Engineer: The site on the penicillinase repressor of Anaerobutyricum hallii mixes aromatic rings with histidines, asparagines and charged side chains. A binder has to cover the greasy parts without stranding the polar groups.

The target sequence is: MNTKRLTNSEKQIMEVLWKSDVPLSSHDIILSSSDKTWKNSSVHLLLNSLLDKELIEVAGFEKRTKNYARVFKPTLSYVDYILTVLTKNSDKEKRAELLSKLIKQENDTELLKDIMMGIQNRLQQQ

The starting minibinder, of 82 residues, is: PSAALKALLLTPDLPAPEQERKIKAVLQQYLDDPALFNKEMHDSPAYILEVSPGASEEEKEARFDVAESLYYYYDQMQKARQ

Analyst: Every structure and binding outcome here is computed, not measured. Initially, the binder's helix 3 lies against target S41, H44, L45, N48 and D52, while helix 4 reaches target H27, F61, R64 and N67 through R70. Each mutant is made from the best design so far and compared with it.

Engineer: Does E50D in helix 3 sacrifice binding strength?

Analyst: No, predicted strength is preserved, though the replacement is not kept. The shorter aspartate loses the hydrogen bond to target S41 and only grazes it, suggesting that this bond contributes little.

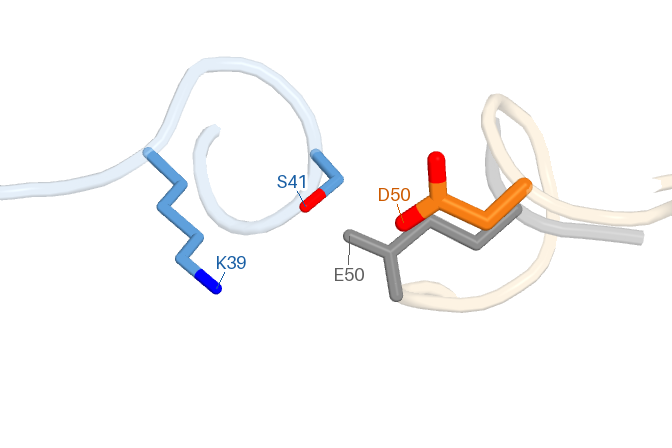
E50D beside target K39 and S41, with the old side chain gray, the new one orange and target residues blue. Throughout, dashed lines are the polar contacts of just the one model drawn; some don't hold up in repeat predictions, and the text doesn't count them.

Engineer: In which direction do E68K and Y71F in helix 4 push binding?

Analyst: Sharply downward in the prediction, with no reliable pose. Binder E68 loses a setting where it hydrogen-bonds to target S26 and H44, while binder Y71 rests against target H44 and R70. Reversing a charge may be responsible, but the replacements are not separated.

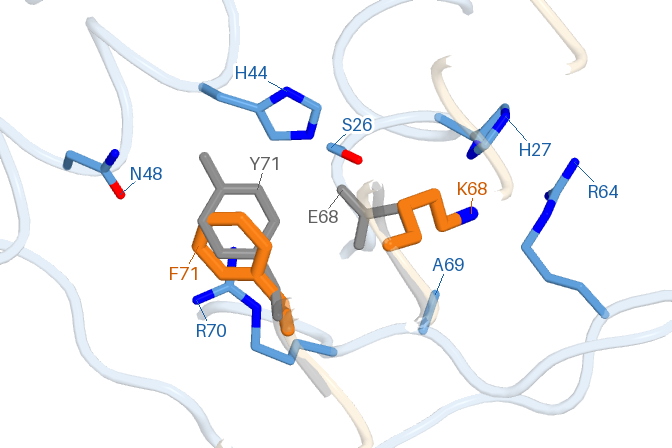
E68K and Y71F laid onto the earlier pose, near target S26, H44, A69 and R70.

Engineer: Does E68K with Y71E strengthen binding?

Analyst: No, predicted binding gets far weaker, and the placement is again uncertain. An acid at binder position 71 could in principle pair with target R70, yet it brings no rescue. Suspicion falls on the shared lysine.

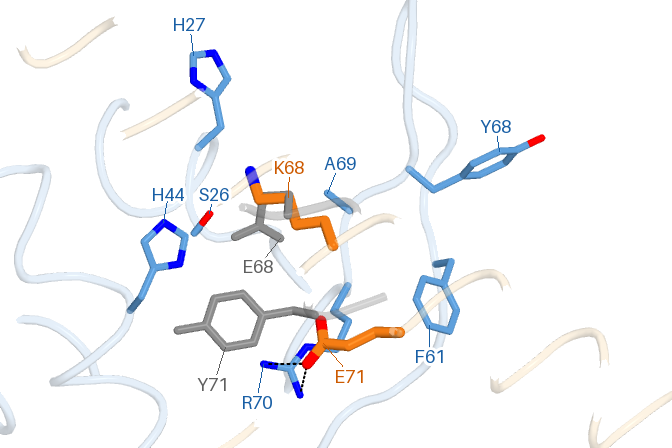
E68K and Y71E near target S26, H44, F61 and R70.

Engineer: Weaker or stronger: the binder with A46S in helix 3?

Analyst: Neither, as modelled, so alanine stays. It only brushes target S41, and the serine hydroxyl finds no lasting partner on the target.

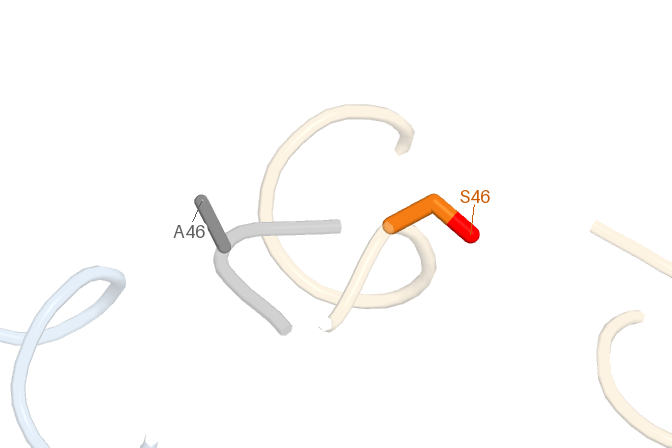
A46S, with the old binder laid onto the new pose.

Engineer: Does Y71R reduce the binder's hold?

Analyst: No, the predicted hold becomes firmer, and this is now the best design so far. Tyrosine lies against target H44 and R70, whereas arginine lies against F61 and R70 despite the like charge. The pose shifts: binder E68 gains a hydrogen bond to the target R70 backbone and binder L49 meets target L45, while bonds from binder M41 and E61 disappear. The benefit may come from this reseating.

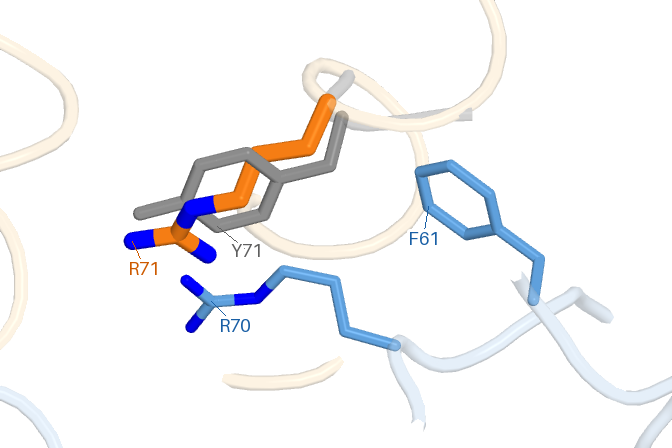
Y71R by target F61 and R70, with the old binder laid onto the new pose.

Engineer: Are E57L and F64Y in helix 4 likely to strengthen binding?

Analyst: No, they are predicted to weaken it greatly, leaving no dependable pose. Leucine cannot reproduce the glutamate's hydrogen bond to target S41, and tyrosine adds a hydroxyl to a ring nestled against target S41 and H44. Either could be costly.

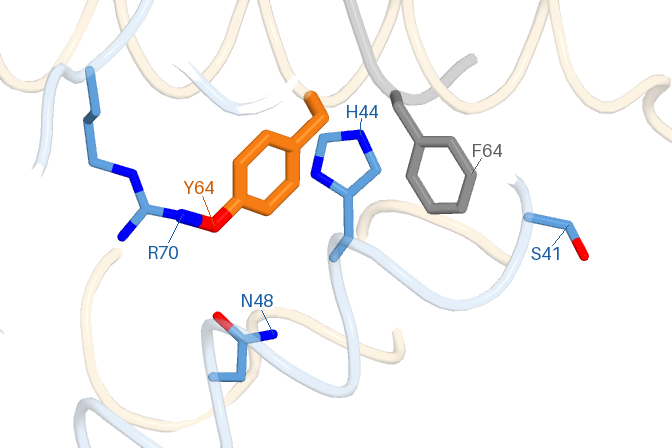
F64Y near target S41, H44, N48 and R70.

Engineer: Do D65A and S69A in helix 4 sacrifice strength?

Analyst: Yes, predicted strength is sacrificed. Binder D65 loses its salt bridge to target R64 and its backbone hydrogen bond with target N67; binder S69 has only faint contacts to lose. In a different pose, binder A65 meets target F61 and A69. The polar side chains may help position the helix.

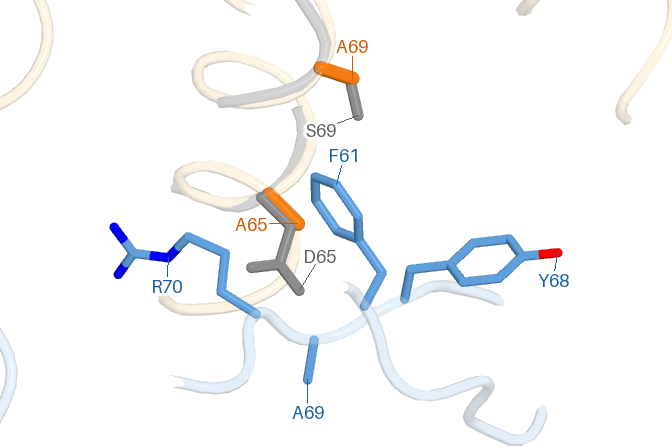
D65A and S69A by target F61, Y68, A69 and R70, with the old binder laid onto the new pose.

Engineer: In which direction does Y72L in helix 4 push binding?

Analyst: Downward, as computed. Leucine still touches target F61 and Y68, but binder D75 loses contact with F61. A broad ring probably fits this aromatic patch better than a branched chain.

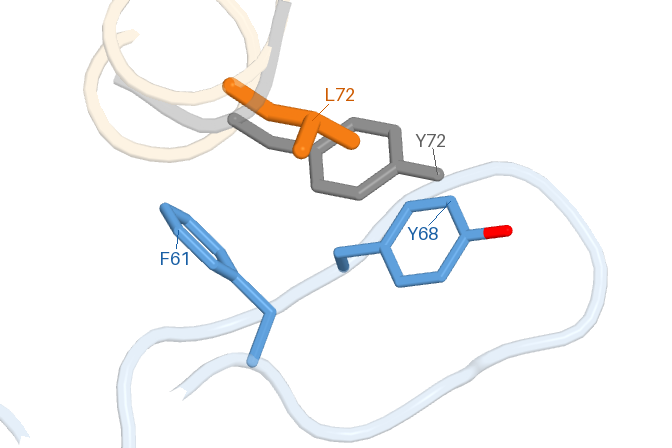
Y72L beside target F61 and Y68.

Engineer: Does S69T strengthen binding?

Analyst: Yes, it strengthens predicted binding and is carried forward. Serine only skims target N67 and Y68, whereas threonine hydrogen-bonds to N67. Its extra methyl may hold the hydroxyl in a useful orientation. Binder H42 also gains packing against target N48, and binder E68 against target A69.

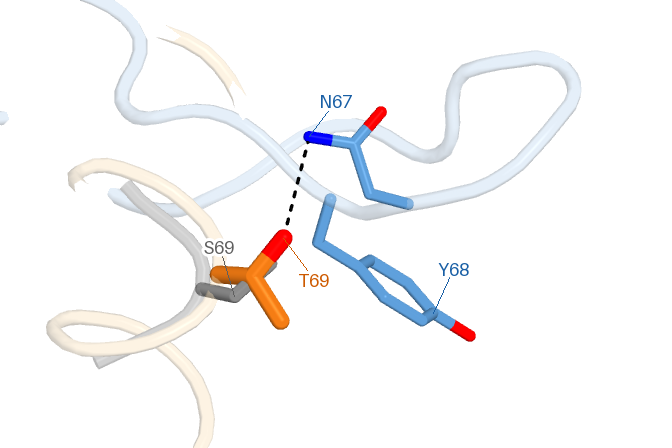
S69T beside target N67 and Y68.

Engineer: Weaker or stronger: the binder with L14E and R71Y?

Analyst: Stronger in the prediction, and both are kept. Binder position 14, in a loop, has no stable target contact before or after. The restored tyrosine retains arginine's packing against target F61 and R70 without the like charge. That relief may help now, but arginine wins in the earlier background, and neither replacement is isolated here.

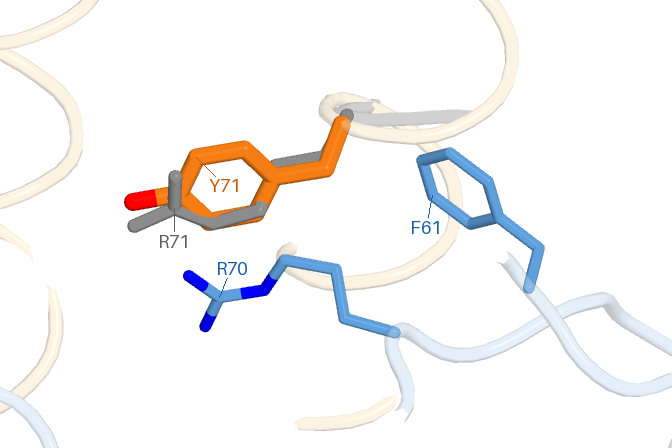
R71Y beside target F61 and R70.

Engineer: Does Q28A in helix 2 reduce the hold?

Analyst: No, the modelled hold is unaffected. Neither side chain engages the target, and glutamine stays.

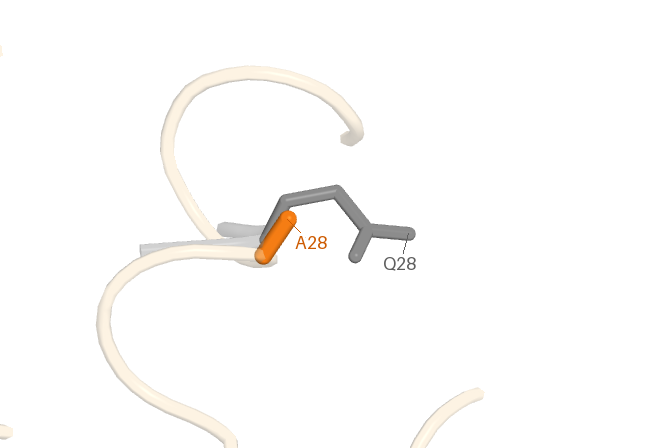
Q28A on the binder.

Engineer: Is P1M likely to strengthen binding?

Analyst: No, it is predicted to be neutral and is not kept. The binder's first residue makes no persistent target contact either way.

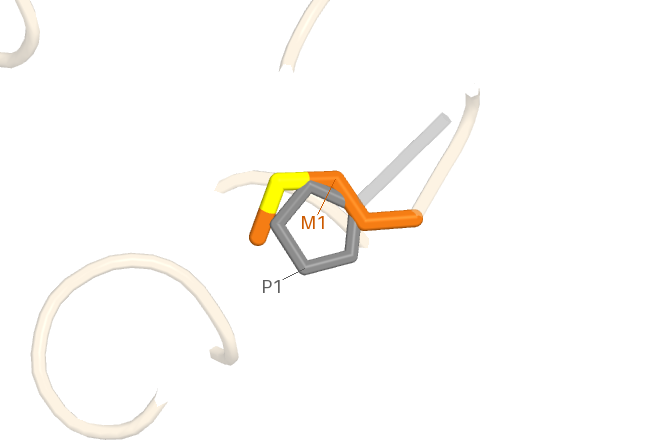
P1M on the binder.

Engineer: Do P15D and A67Y sacrifice strength?

Analyst: No, computed strength is preserved, and neither is adopted. Binder loop position 15 stays off the target, while the new tyrosine in helix 4 reaches target H44. Binder Y71 loses target F61, however, so gains and losses may cancel.

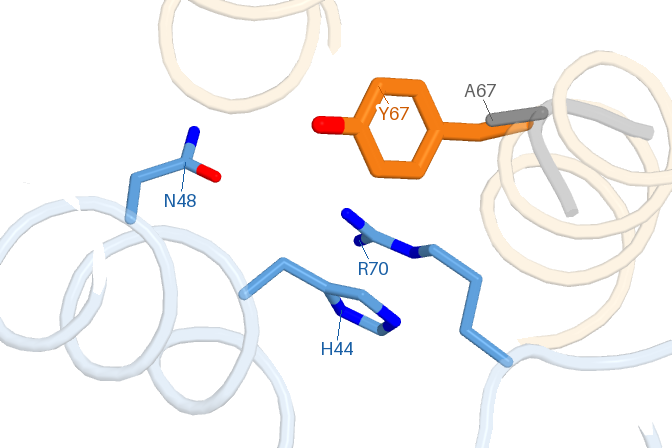
A67Y near target H44, N48 and R70.

Engineer: In which direction do the loop replacements D13N and P15D push binding?

Analyst: Steeply downward, by prediction. The pose shifts and both positions newly approach the target, with binder N13 hydrogen-bonding to target N67 and the backbone of target K66. Those added bonds do not explain the loss; the altered pose may.

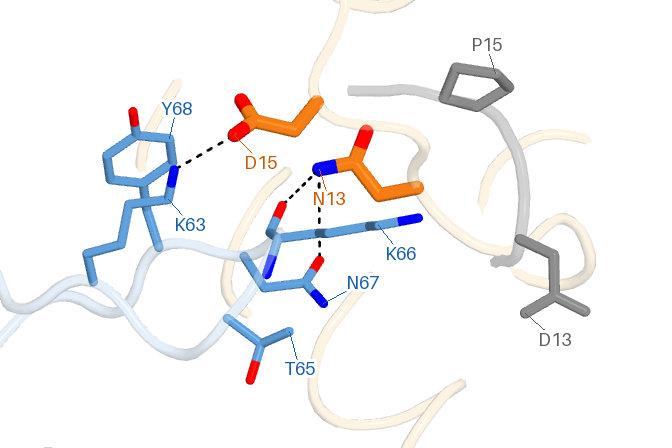
D13N and P15D near target K66, N67 and Y68, with the old binder laid onto the new pose.

Engineer: Does E68L strengthen binding?

Analyst: No, expected binding gets far weaker, and no trustworthy pose emerges. In the best design so far, this glutamate touches target A69 and grips target R70 through both a salt bridge and a hydrogen bond to its backbone. Leucine's side chain can make neither polar interaction.

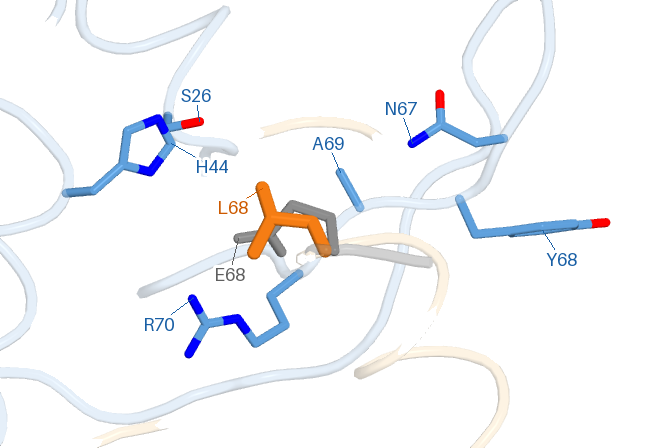
E68L laid onto the earlier pose, near target S26, H44, A69 and R70.

Engineer: Weaker or stronger: the binder with P17E and Q29E in helix 2?

Analyst: Much weaker, as modelled, although neither position has a steady target contact. The pose shifts, parting binder L49 from target L45 and binder Y71 and D75 from target F61. Some contacts form elsewhere, and any effect is presumably indirect.

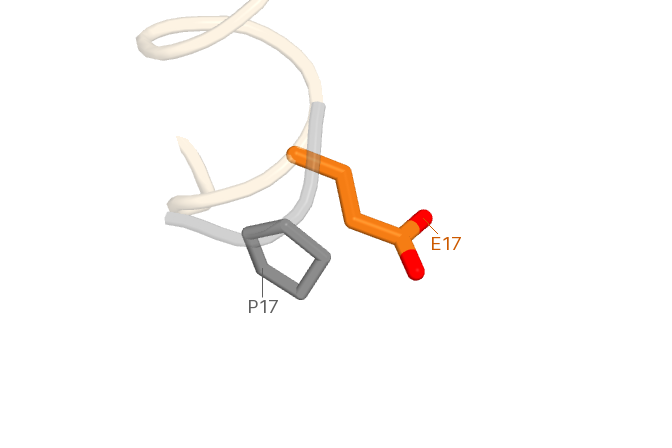
P17E on the binder.

Engineer: Does A35E in helix 3 reduce the hold?

Analyst: No, the predicted hold is unchanged, and alanine stays. Neither residue settles against the target, which may be why the added charge is tolerated.

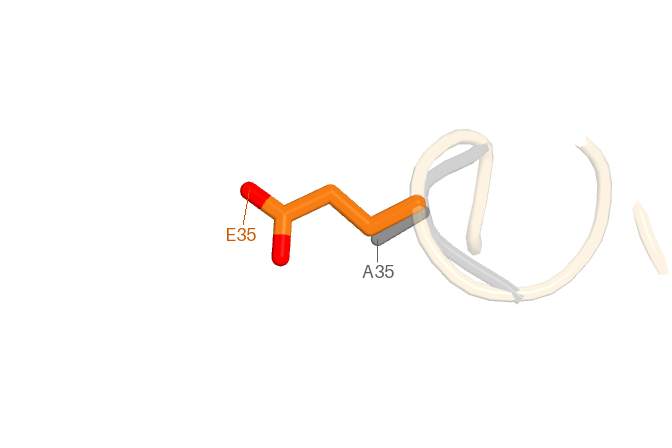
A35E on the binder.

Engineer: Is E68I likely to strengthen binding?

Analyst: No, it is expected to weaken it severely. Isoleucine still touches target A69 but loses both polar links to target R70, and binder D65 and Y71 also shed contacts. As with leucine, hydrophobic bulk seems no substitute for the carboxylate.

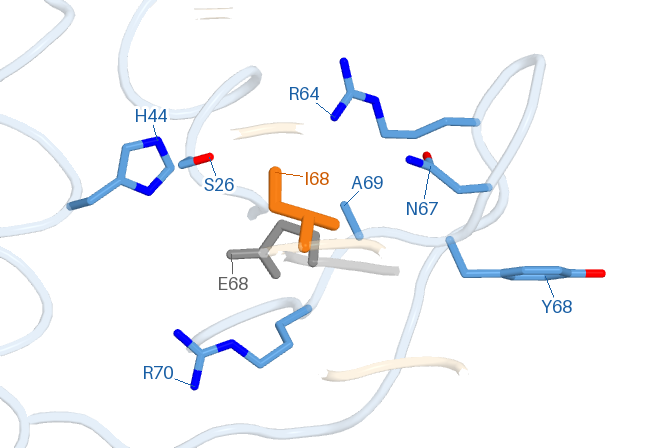
E68I near target H44, N67, A69 and R70.

Engineer: Do P1M and P17E sacrifice strength?

Analyst: Yes, a great deal of predicted strength. Neither position engages the target, yet the pose shifts, again separating binder L49 from target L45 and binder Y71 from target F61. Since P1M alone is neutral, P17E is the likely cause. That rigid proline may shape helix 2 and support the fold.

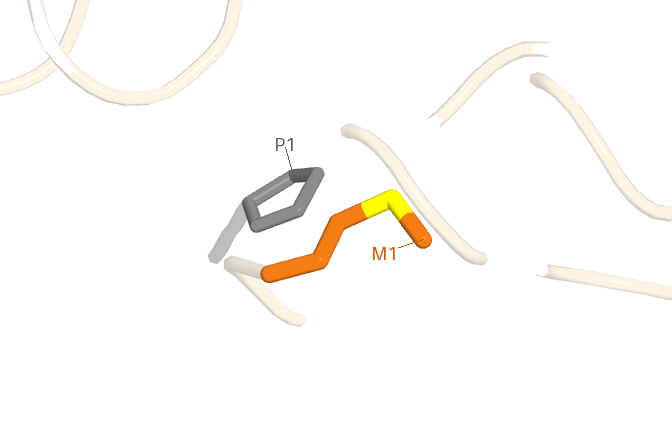
P1M, with the old binder laid onto the new pose.

Engineer: Which design is best overall?

Analyst: The one carrying L14E and S69T, with binder position 71 back to tyrosine. It is predicted to bind far better than the start, with a confidently modelled interface.

Its sequence is: PSAALKALLLTPDEPAPEQERKIKAVLQQYLDDPALFNKEMHDSPAYILEVSPGASEEEKEARFDVAETLYYYYDQMQKARQ

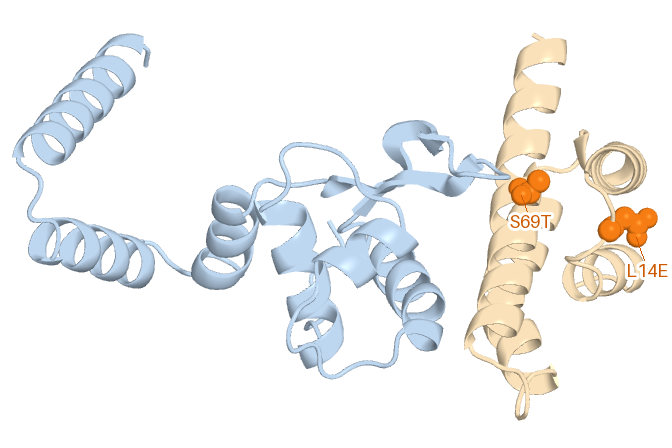
The final complex, with the target pale blue, the binder pale orange and side chains that differ from the start as orange spheres.

Engineer: What does this target want from a binder?

Analyst: The predictions favor polar anchors beside aromatic packing on helix 4. The clearest is glutamate at binder position 68, facing target R70. They also favor threonine at 69 to hydrogen-bond with target N67, and tyrosine over leucine at 72 against target F61 and Y68. Binder position 71 can cover target F61 and R70 with tyrosine or arginine.

Binder F64, against target H44, and binder D65, by target N67, look worth keeping, though that evidence comes from paired replacements. Other contacts are untested by replacement: binder H42 bonds with target N48 and D52, binder P45 and L49 cover target L45, binder E61 bonds with target H27, and binder D75 touches target F61.

On the binder, the predictions disfavor a hydrophobic or, probably, positive residue at 68, stripping the polar groups from 65 and 69 together, and changes such as P17E or D13N with P15D, which lie outside the interface yet shift the pose.